The starting design is a nanobody directed at a winged helix-turn-helix domain-containing protein from Bacillota. Nothing here has been tested at the bench: all structures and effects on binding are computed predictions.

Target sequence: MKRMSKSTQAQRVLEYIEQFGSITQIDAIQDLGVMRLAARIADLRQLGYSICSTTETVKNRYGDTCYVKRYFLHFEEGEAVEG

Starting nanobody: QVQLVESGGGLVQAGGSLRLSCAASGRTYGIFEVGWFRQAPGKEREIVGAIKILMPKSYYADSVRGRVTISRDYAQNTVYLQMNSLKPEDTAVYYCAAASDLSADIPTDPSDYDYWGQGTQVTVSS

The two are predicted to dock like this:
């Protein structure tokens, strides 16, 4: 089975954010096959991209509150920031 | 596939200014760098300058540094090359080019660019 390189995965994450506005880990798995979104976001930040996040809550099958991040590019002042 | 069309070339006197436009159409997402190149008669195609699309980073060749500026109109998918203090040695066909591979730095070699416009002639008279 063919593995994607880390640079290819980071590129696809950036394209996804450009095209659709934001990305979550679930989006990354389902649409890109990227299992470690946070690592690819770190790779993009190291390249100089200004990627911000917001935290969202979800419930697991047991009713527990879990926290997931939604990442987006920050082009202009007034955009949401990591919180 | 993205298509690139340059415009704005022409004849200008030395010391004058000219603004070139590069309009993009078709698939415009996934383009990470846009560059301007030029080719004078009998010479190889050379970079003038380039920008990254999704961050504030630019490169300008030494021969034009301080005299040119690349800017982008986000609403119209258009990149501009503003050239000031033009010299006869700036006479060339000017091309815009786009790169679709993510790069740590701005690529400066023509072979790093995947899509090319047809070019626009700039002629600077003395």
């Amino acid at each position: 089975m063919k593995r994607m390189s880390k640079s290819t995965q980071a590129q696809r994450v950036l394209e996804y954010i450009e095209q659709f506005g934001s990305i979550t880990q679930i989006d990354a798995i389902q649409d890109l096959g990227v299992m470690r979104l946070a690592a690819r976001i770190a790779d993009l930040r190291q390249l100089g991209y200004s990627i911000c996040s917001t935290t969202e809550t979800v419930k697991n099958r047991y009713g527990d509150t879990c926290y997931v991040k939604r990442y987006f590019l920050h082009f202009e002042e007034g955009e949401a920031v990591e919180g | 596939q993205v298509q690139l069309v340059e415009s704005g070339g022409g004849l200008v006197q030395a010391g004058g200014s000219l603004r070139l436009s590069c309009a993009a159409s078709g698939r415009t997402y996934g383009i990470f760098e846009v560059g301007w190149f030029r080719q004078a008669p009998g010479k190889e195609r050379e970079i003038v300058g380039a920008i990254k699309i999704l961050m504030p980073k630019s490169y300008y060749a030494d021969s034009v540094r301080g005299r040119v500026t690349i800017s982008r109109d986000y609403a119209q998918n258009t990149v501009y090359l503003q050239m000031n203090s033009l010299k006869p040695e700036d006479t060339a066909v000017y091309y815009c080019a786009a790169a679709s591979d993510l790069s740590a730095d701005i690529p400066t070699d023509p072979s790093d660019y995947d899509y090319w416009g047809q070019g626009t002639q700039v002629t600077v008279s003395s």

Residues are numbered sequentially along each chain, without an antibody numbering scheme. The nanobody's CDR1 loop lies along a target helix. Its Arg27 forms a salt bridge with Glu15, Tyr29 rests on Glu18 and Gln19, the Gly30 backbone hydrogen-bonds to Glu18, and Phe32 covers Gln11, Leu14 and Glu15. From CDR2, Leu54 nestles among the target's Leu14, Glu18, Tyr49, Leu73 and Phe75, while Met55 lies against Gly48 and Tyr49. From CDR3, Leu102 meets the target's Gln11, Leu47 and Tyr49.

Each candidate carries one nanobody mutation and is compared with the parent sequence, the best design up to that point.

## Candidate 1: position 29

Q: What does Tyr29Leu do in CDR1?

A: Predicted affinity is lower. Tyrosine lies against the target's Glu18 and Gln19, whereas the leucine variant cannot be placed with confidence. Leucine lacks both the flat ring and the hydroxyl, either of which may suit this polar stretch of helix.

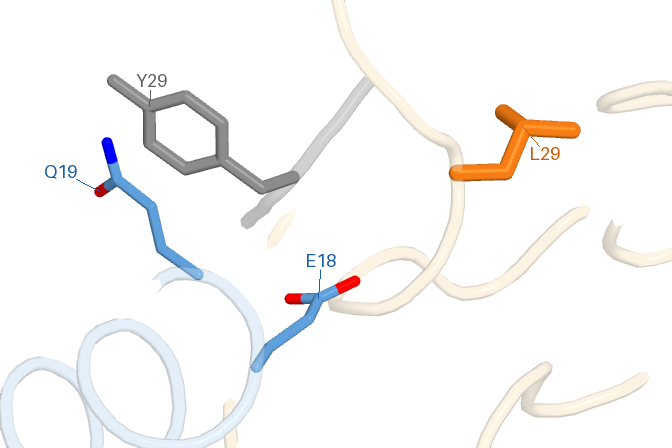
Tyr29Leu overlaid on the parent's pose near Glu18 and Gln19, with the old side chain gray, the new one orange and target residues blue. Dashes in these pictures mark polar contacts in a single prediction; the description keeps to bonds found in a majority of the models.

## Candidate 2: position 54

Q: How does Leu54Ala, in CDR2, fare?

A: It is predicted to diminish binding sharply. Leucine occupies a largely hydrophobic pocket lined by the target's Leu14, Glu18, Tyr49, Leu73 and Phe75. Alanine gives no reliable pose, and its methyl group probably leaves much of that space empty.

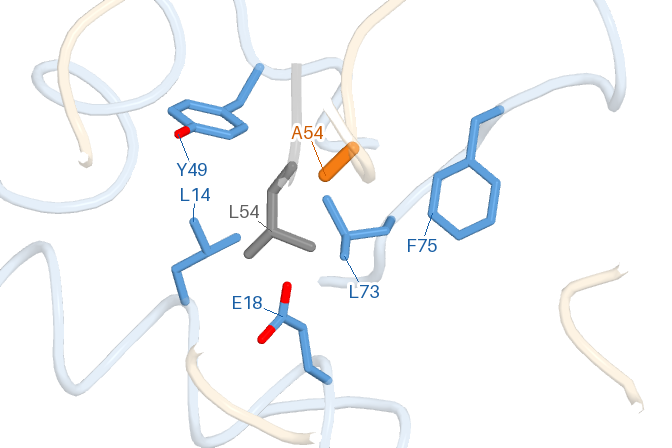
Leu54Ala with the target's Leu14, Glu18, Tyr49, Leu73 and Phe75.

## Candidate 3: position 54

Q: What about Leu54Arg at the same site?

A: Predicted affinity is far lower, and the binding arrangement becomes uncertain. Arginine could in principle pair with the target's Glu18, but the rest of leucine's pocket is mostly nonpolar. Burying a long, charged side chain there is likely to be costly.

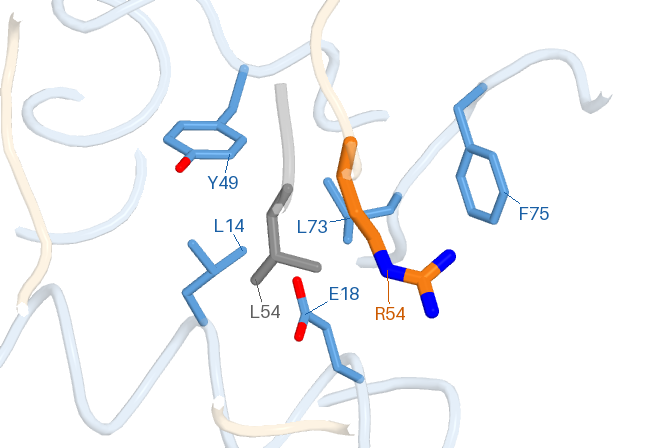
Leu54Arg with the target's Leu14, Glu18, Tyr49, Leu73 and Phe75.

## Candidate 4: position 102

Q: What follows from Leu102Glu in CDR3?

A: The mutation is predicted to diminish binding greatly. Leucine's contacts with the target's Gln11, Leu47 and Tyr49 give way to an uncertain pose. A carboxylate would plausibly shed water on this patch without finding a positive partner in return.

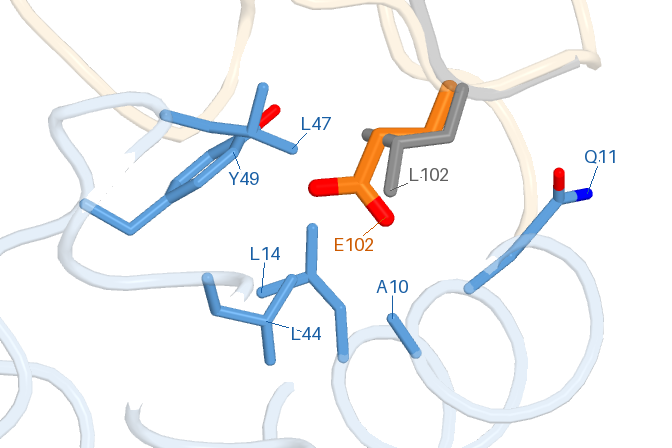
Leu102Glu overlaid on the parent's pose, near the target's Gln11, Leu14, Leu47 and Tyr49.

## Candidate 5: position 29

Q: How does Tyr29Arg compare with the parent sequence?

A: Its predicted affinity is lower, and no dependable pose emerges. With the target's Glu15 and Glu18 nearby, a positive charge looks reasonable, yet it apparently cannot make up for the tyrosine ring lying on Glu18 and Gln19.

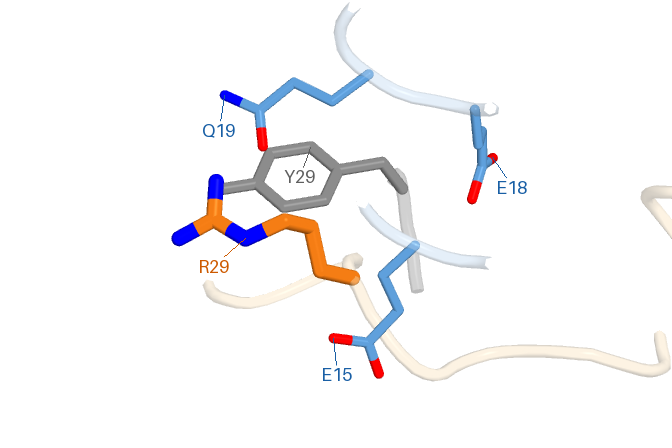
Tyr29Arg with the target's Glu15, Glu18 and Gln19.

## Candidate 6: position 31

Q: What is the effect of Ile31Tyr in CDR1?

A: It is predicted to diminish binding. Isoleucine and tyrosine both only graze the target's Glu18, so the contacts do not explain the loss. The larger ring might disturb the loop that positions the nanobody's Gly30 and Phe32.

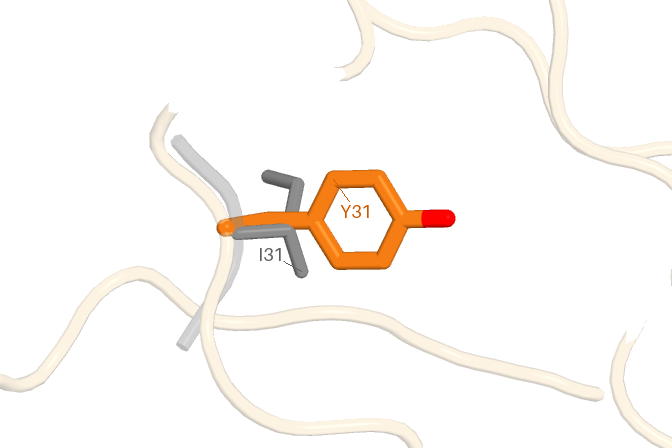
Ile31Tyr, with no target residue near enough to be drawn.

## Candidate 7: position 100

Q: Does Ser100Tyr, in CDR3, change anything?

A: Predicted affinity is essentially unchanged. Serine just brushes the target's Gln11, while tyrosine hydrogen-bonds to it through the backbone. Elsewhere, the nanobody's Ser58 bonds to the backbone of the target's Glu82, and its Ser71 touches Glu79. These additions bring no net benefit, so the starting design remains the parent sequence.

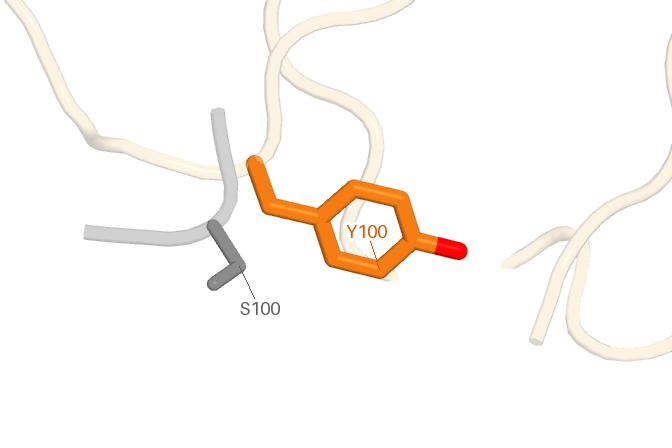
Ser100Tyr, with no target residue near enough to be drawn.

## Candidate 8: position 102

Q: Where does Leu102Tyr leave the design?

A: With lower predicted affinity. Leucine contacts the target's Gln11, Leu47 and Tyr49; tyrosine contacts Ala10, Gln11, Leu44 and Leu47 and makes a backbone hydrogen bond with Tyr49. The wider reach does not pay off, perhaps because a rigid ring fits less comfortably than leucine.

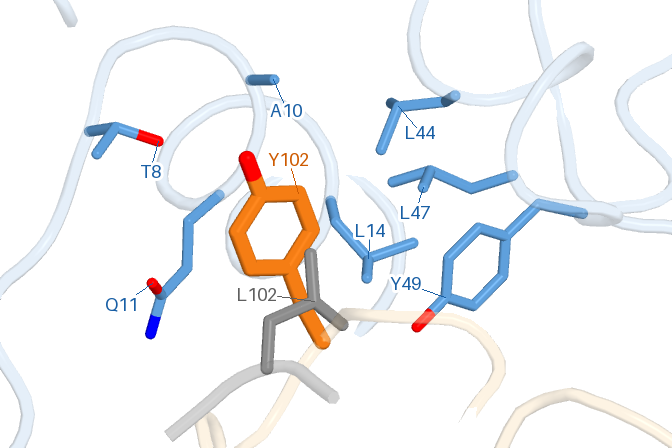
Leu102Tyr, with the old binder overlaid on the new pose, near the target's Ala10, Gln11, Leu44, Leu47 and Tyr49.

## Candidate 9: position 54

Q: What happens with Leu54Phe?

A: Predicted affinity is lower, and the pose is unresolved. Phenylalanine keeps leucine's hydrophobic character but is larger and flatter. The pocket around the target's Leu14, Tyr49 and Phe75 therefore seems to select for shape as well as greasiness.

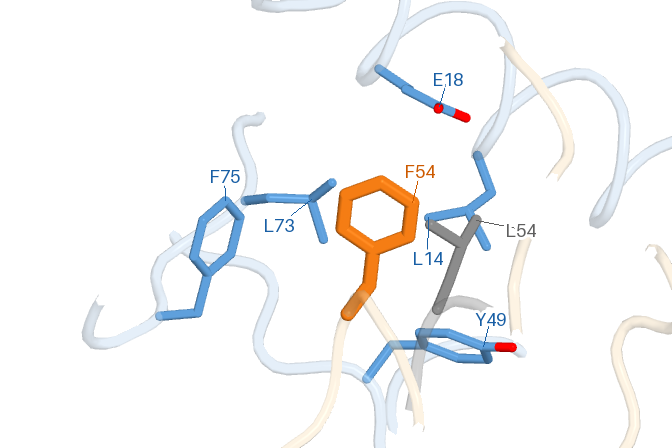
Leu54Phe with the target's Leu14, Glu18, Tyr49, Leu73 and Phe75.

## Candidate 10: position 55

Q: How does CDR2 respond to Met55Asn?

A: A large drop in affinity is predicted. Methionine rests on the target's Gly48 and Tyr49, while the asparagine variant has no trustworthy placement. Glycine leaves the backbone exposed beside an aromatic ring, a surface probably better covered by a nonpolar side chain than by an amide.

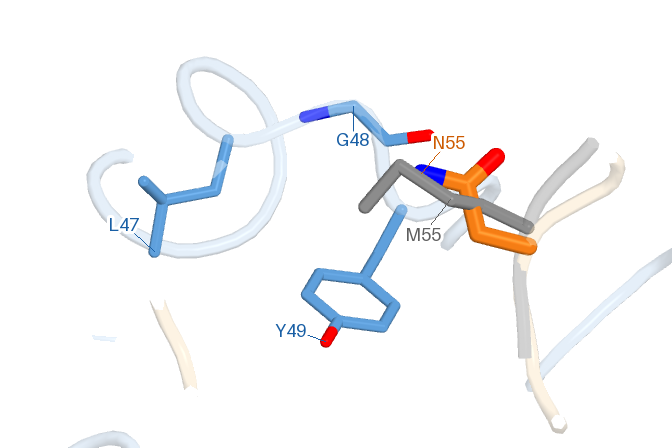
Met55Asn with the target's Leu47, Gly48 and Tyr49.

## Candidate 11: position 100

Q: What does Ser100Thr do?

A: It is predicted to boost binding. Serine's glancing contact with the target's Gln11 becomes a backbone hydrogen bond. Tyrosine makes that bond too, without benefit, so the bond alone is an incomplete explanation; threonine's small, branched side chain may also steady CDR3. Ser100Thr is carried into the parent sequence.

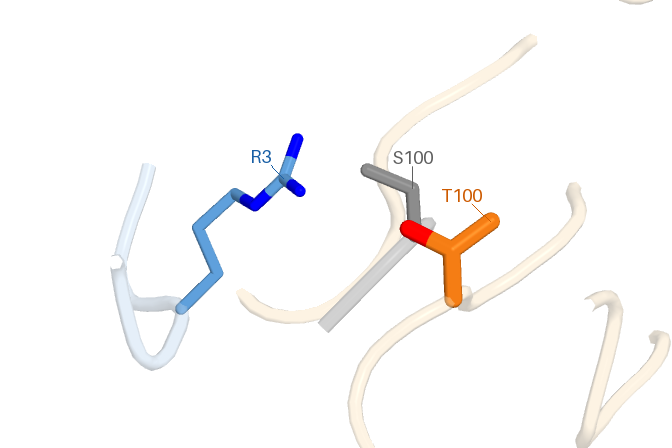
Ser100Thr with the target's Arg3.

## Candidate 12: position 54

Q: How does Leu54Phe fare alongside Thr100?

A: Predicted affinity is much lower than that of the new parent sequence. Phenylalanine retains the target's Glu18, Tyr49 and Leu73 but loses Leu14 and Phe75, suggesting that it cannot settle in as leucine does. The nanobody's Met55 picks up the target's Leu47, but its Asp73 comes close to the target's Glu77, where like charges may repel.

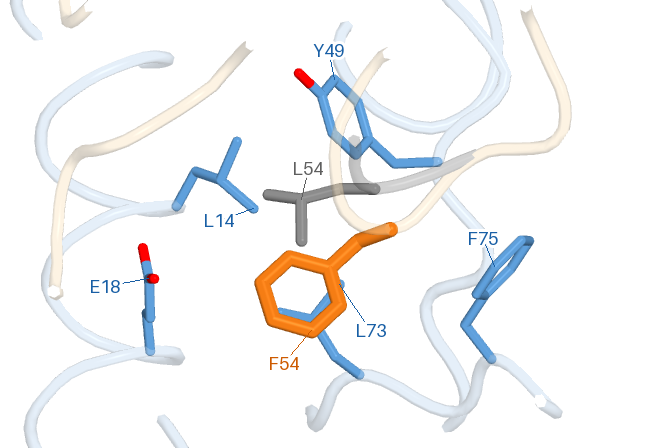
Leu54Phe with the target's Leu14, Glu18, Tyr49, Leu73 and Phe75.

## Candidate 13: position 113

Q: What comes of Tyr113Ile in CDR3?

A: It is predicted to diminish binding severely, and no convincing pose is found. Tyr113 has no stable contact with the target, so the interface offers no direct explanation. Its ring may support the fold of CDR3 from within the nanobody.

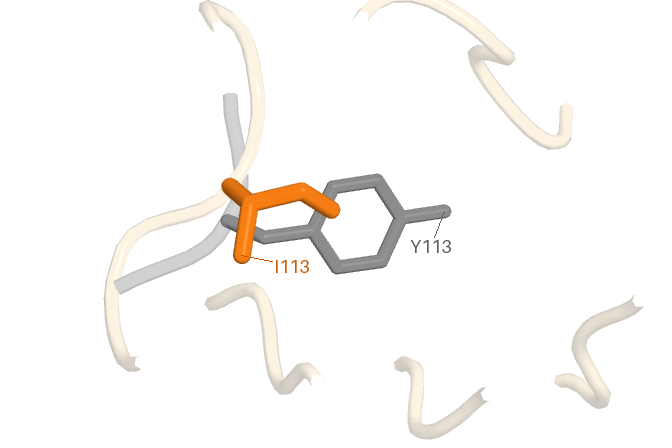
Tyr113Ile, with no target residue near enough to be drawn.

## Candidate 14: position 29

Q: And Tyr29Asn, back in CDR1?

A: Predicted affinity is lower. Asparagine hydrogen-bonds to the target's Glu18 and to the backbone of Glu15, but gives up tyrosine's packing on Glu18 and Gln19. Together with the leucine and arginine results, this suggests that the broad aromatic surface is worth more than these exposed hydrogen bonds.

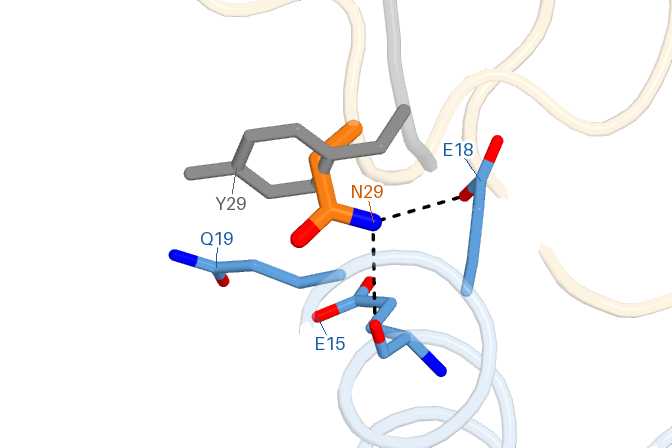
Tyr29Asn with the target's Glu15, Glu18 and Gln19.

## Candidate 15: position 55

Q: What is the result of Met55Ile?

A: Predicted affinity is higher. Isoleucine covers the same target residues as methionine, Gly48 and Tyr49, and the nanobody's framework Tyr74 now packs against and hydrogen-bonds to the target's Glu18. Nonpolar, unlike asparagine, and less flexible than methionine, isoleucine may seat the loop more firmly. Met55Ile joins Ser100Thr in the parent sequence.

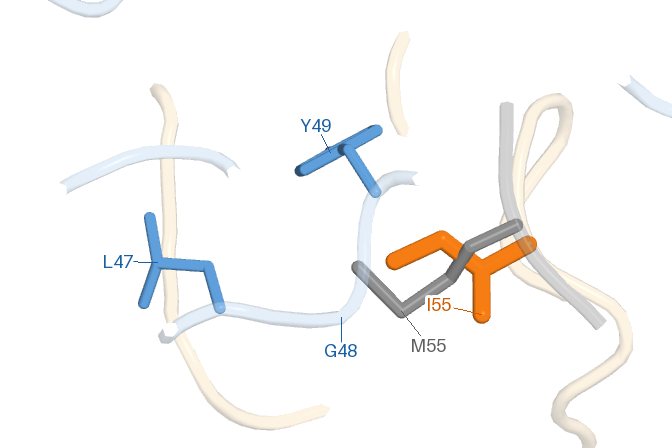
Met55Ile with the target's Leu47, Gly48 and Tyr49.

## Candidate 16: position 27

Q: How does Arg27His affect the design?

A: This CDR1 mutation is predicted to diminish binding substantially. In the current parent sequence, arginine only skims the target's Glu15, and histidine has no lasting contact. So small a change in contact hardly accounts for the loss, but the shorter, mostly neutral histidine may forfeit a longer-range attraction to the acidic helix.

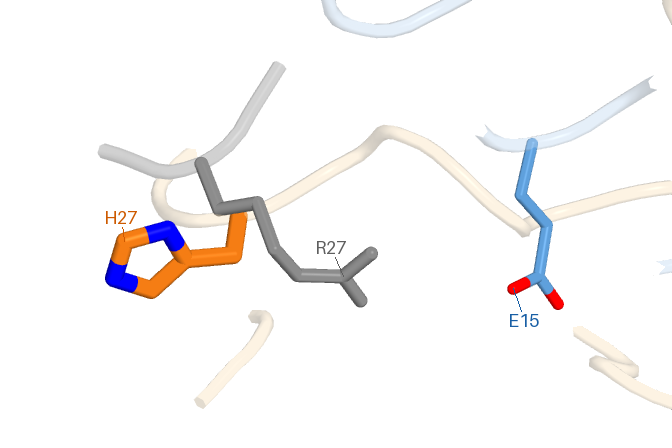
Arg27His with the target's Glu15.

## Candidate 17: position 102

Q: What does Leu102Tyr do with Ile55 and Thr100 in place?

A: Predicted affinity is far lower. Leucine now fits against the target's Ala10, Gln11, Leu47 and Tyr49, with a backbone hydrogen bond to Gln11, whereas the tyrosine variant lacks a credible pose. Tyrosine loses in both backgrounds, which points to a site suited to a compact aliphatic side chain.

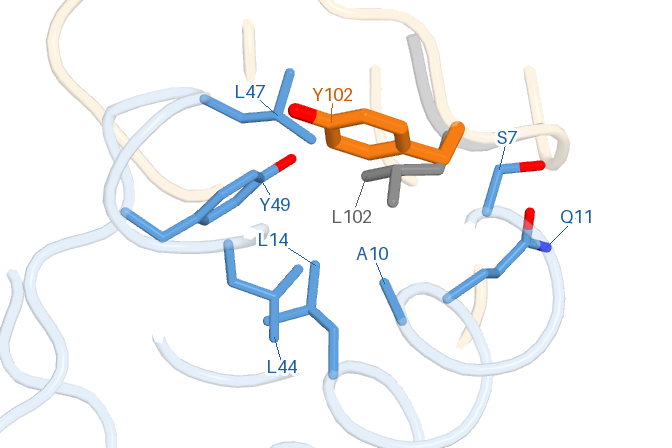
Leu102Tyr overlaid on the parent's pose, near the target's Ala10, Gln11, Leu47 and Tyr49.

## Candidate 18: position 32

Q: How does Phe32Asn, in CDR1, turn out?

A: Predicted affinity falls steeply. Phenylalanine's packing across the target's Gln11, Leu14 and Glu15 is traded for a hydrogen bond to Gln11. The nanobody's Leu54 also loses touch with Leu73, its Tyr74 stops packing on Glu18, and its Leu102 loses the backbone bond to Gln11, though it gains Leu44. The ring seems to brace the surrounding interface.

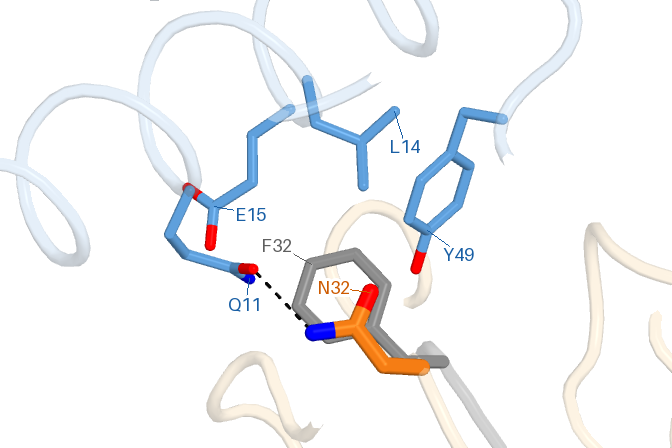
Phe32Asn with the target's Gln11, Leu14, Glu15 and Tyr49.

## Candidate 19: position 58

Q: What does Ser58Val do in CDR2?

A: It is predicted to boost binding. Serine hydrogen-bonds to the backbone of the target's Val81; valine keeps the backbone-to-backbone bond and adds packing on Ala80, Val81 and Glu82. The nanobody's Pro56 gains contact with Glu76 and its own backbone bond with Val81, and its Arg65 forms a salt bridge with Glu82. Valine favors an extended backbone, which may help align this target tail. The mutation is kept.

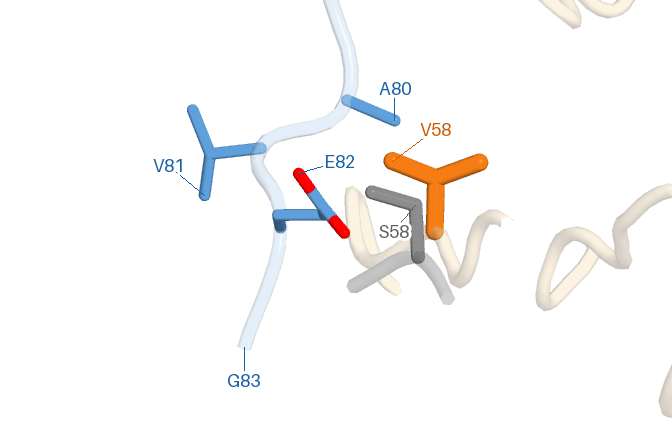
Ser58Val with the target's Ala80, Val81, Glu82 and Gly83.

## The resulting design

The best design overall combines Ser100Thr, Met55Ile and Ser58Val. Its predicted affinity is far higher than that of the starting nanobody, and its interface is modelled with confidence.

Final nanobody: QVQLVESGGGLVQAGGSLRLSCAASGRTYGIFEVGWFRQAPGKEREIVGAIKILIPKVYYADSVRGRVTISRDYAQNTVYLQMNSLKPEDTAVYYCAAATDLSADIPTDPSDYDYWGQGTQVTVSS

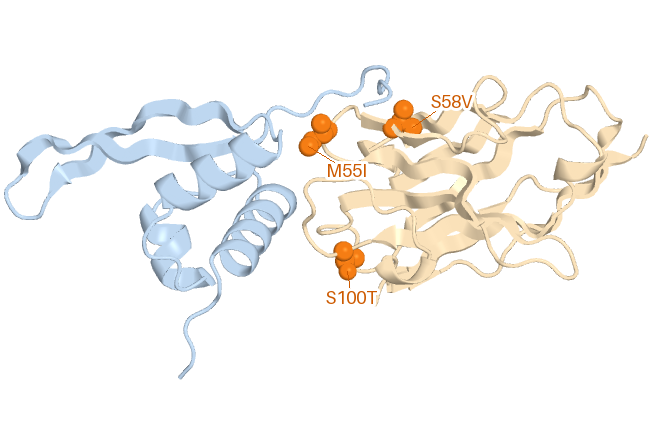
The whole final complex, with the target pale blue, the binder pale orange and side chains that differ from the start as orange spheres.

## What the target wants

The predictions favor well-fitted nonpolar side chains at the center of the interface. The nanobody needs leucine at 54 for the pocket around the target's Leu14, Tyr49, Leu73 and Phe75, and leucine at 102 beside Leu47 and Tyr49. Isoleucine at 55 does best over Gly48 and Tyr49.

Along the target helix from Gln11 to Gln19, the predictions favor aromatic rings at nanobody positions 29 and 32, and arginine at 27, which makes a salt bridge with Glu15 in the final model. Threonine is preferred at 100, where the backbone bonds to Gln11. At the target's C-terminal tail, valine at 58 supplies packing alongside backbone pairing, supported by the nanobody's Pro56 and Arg65.

The changes to avoid, by these predictions, are charge or aromatic bulk at 54 and 102, a cavity at 54, and small polar amides at 29, 32 and 55. Ile31 and Tyr113 are also best retained, despite having little or no contact with the target. A new hydrogen bond or a wider spread of contacts does not by itself raise predicted affinity, especially when it displaces a side chain that already fits.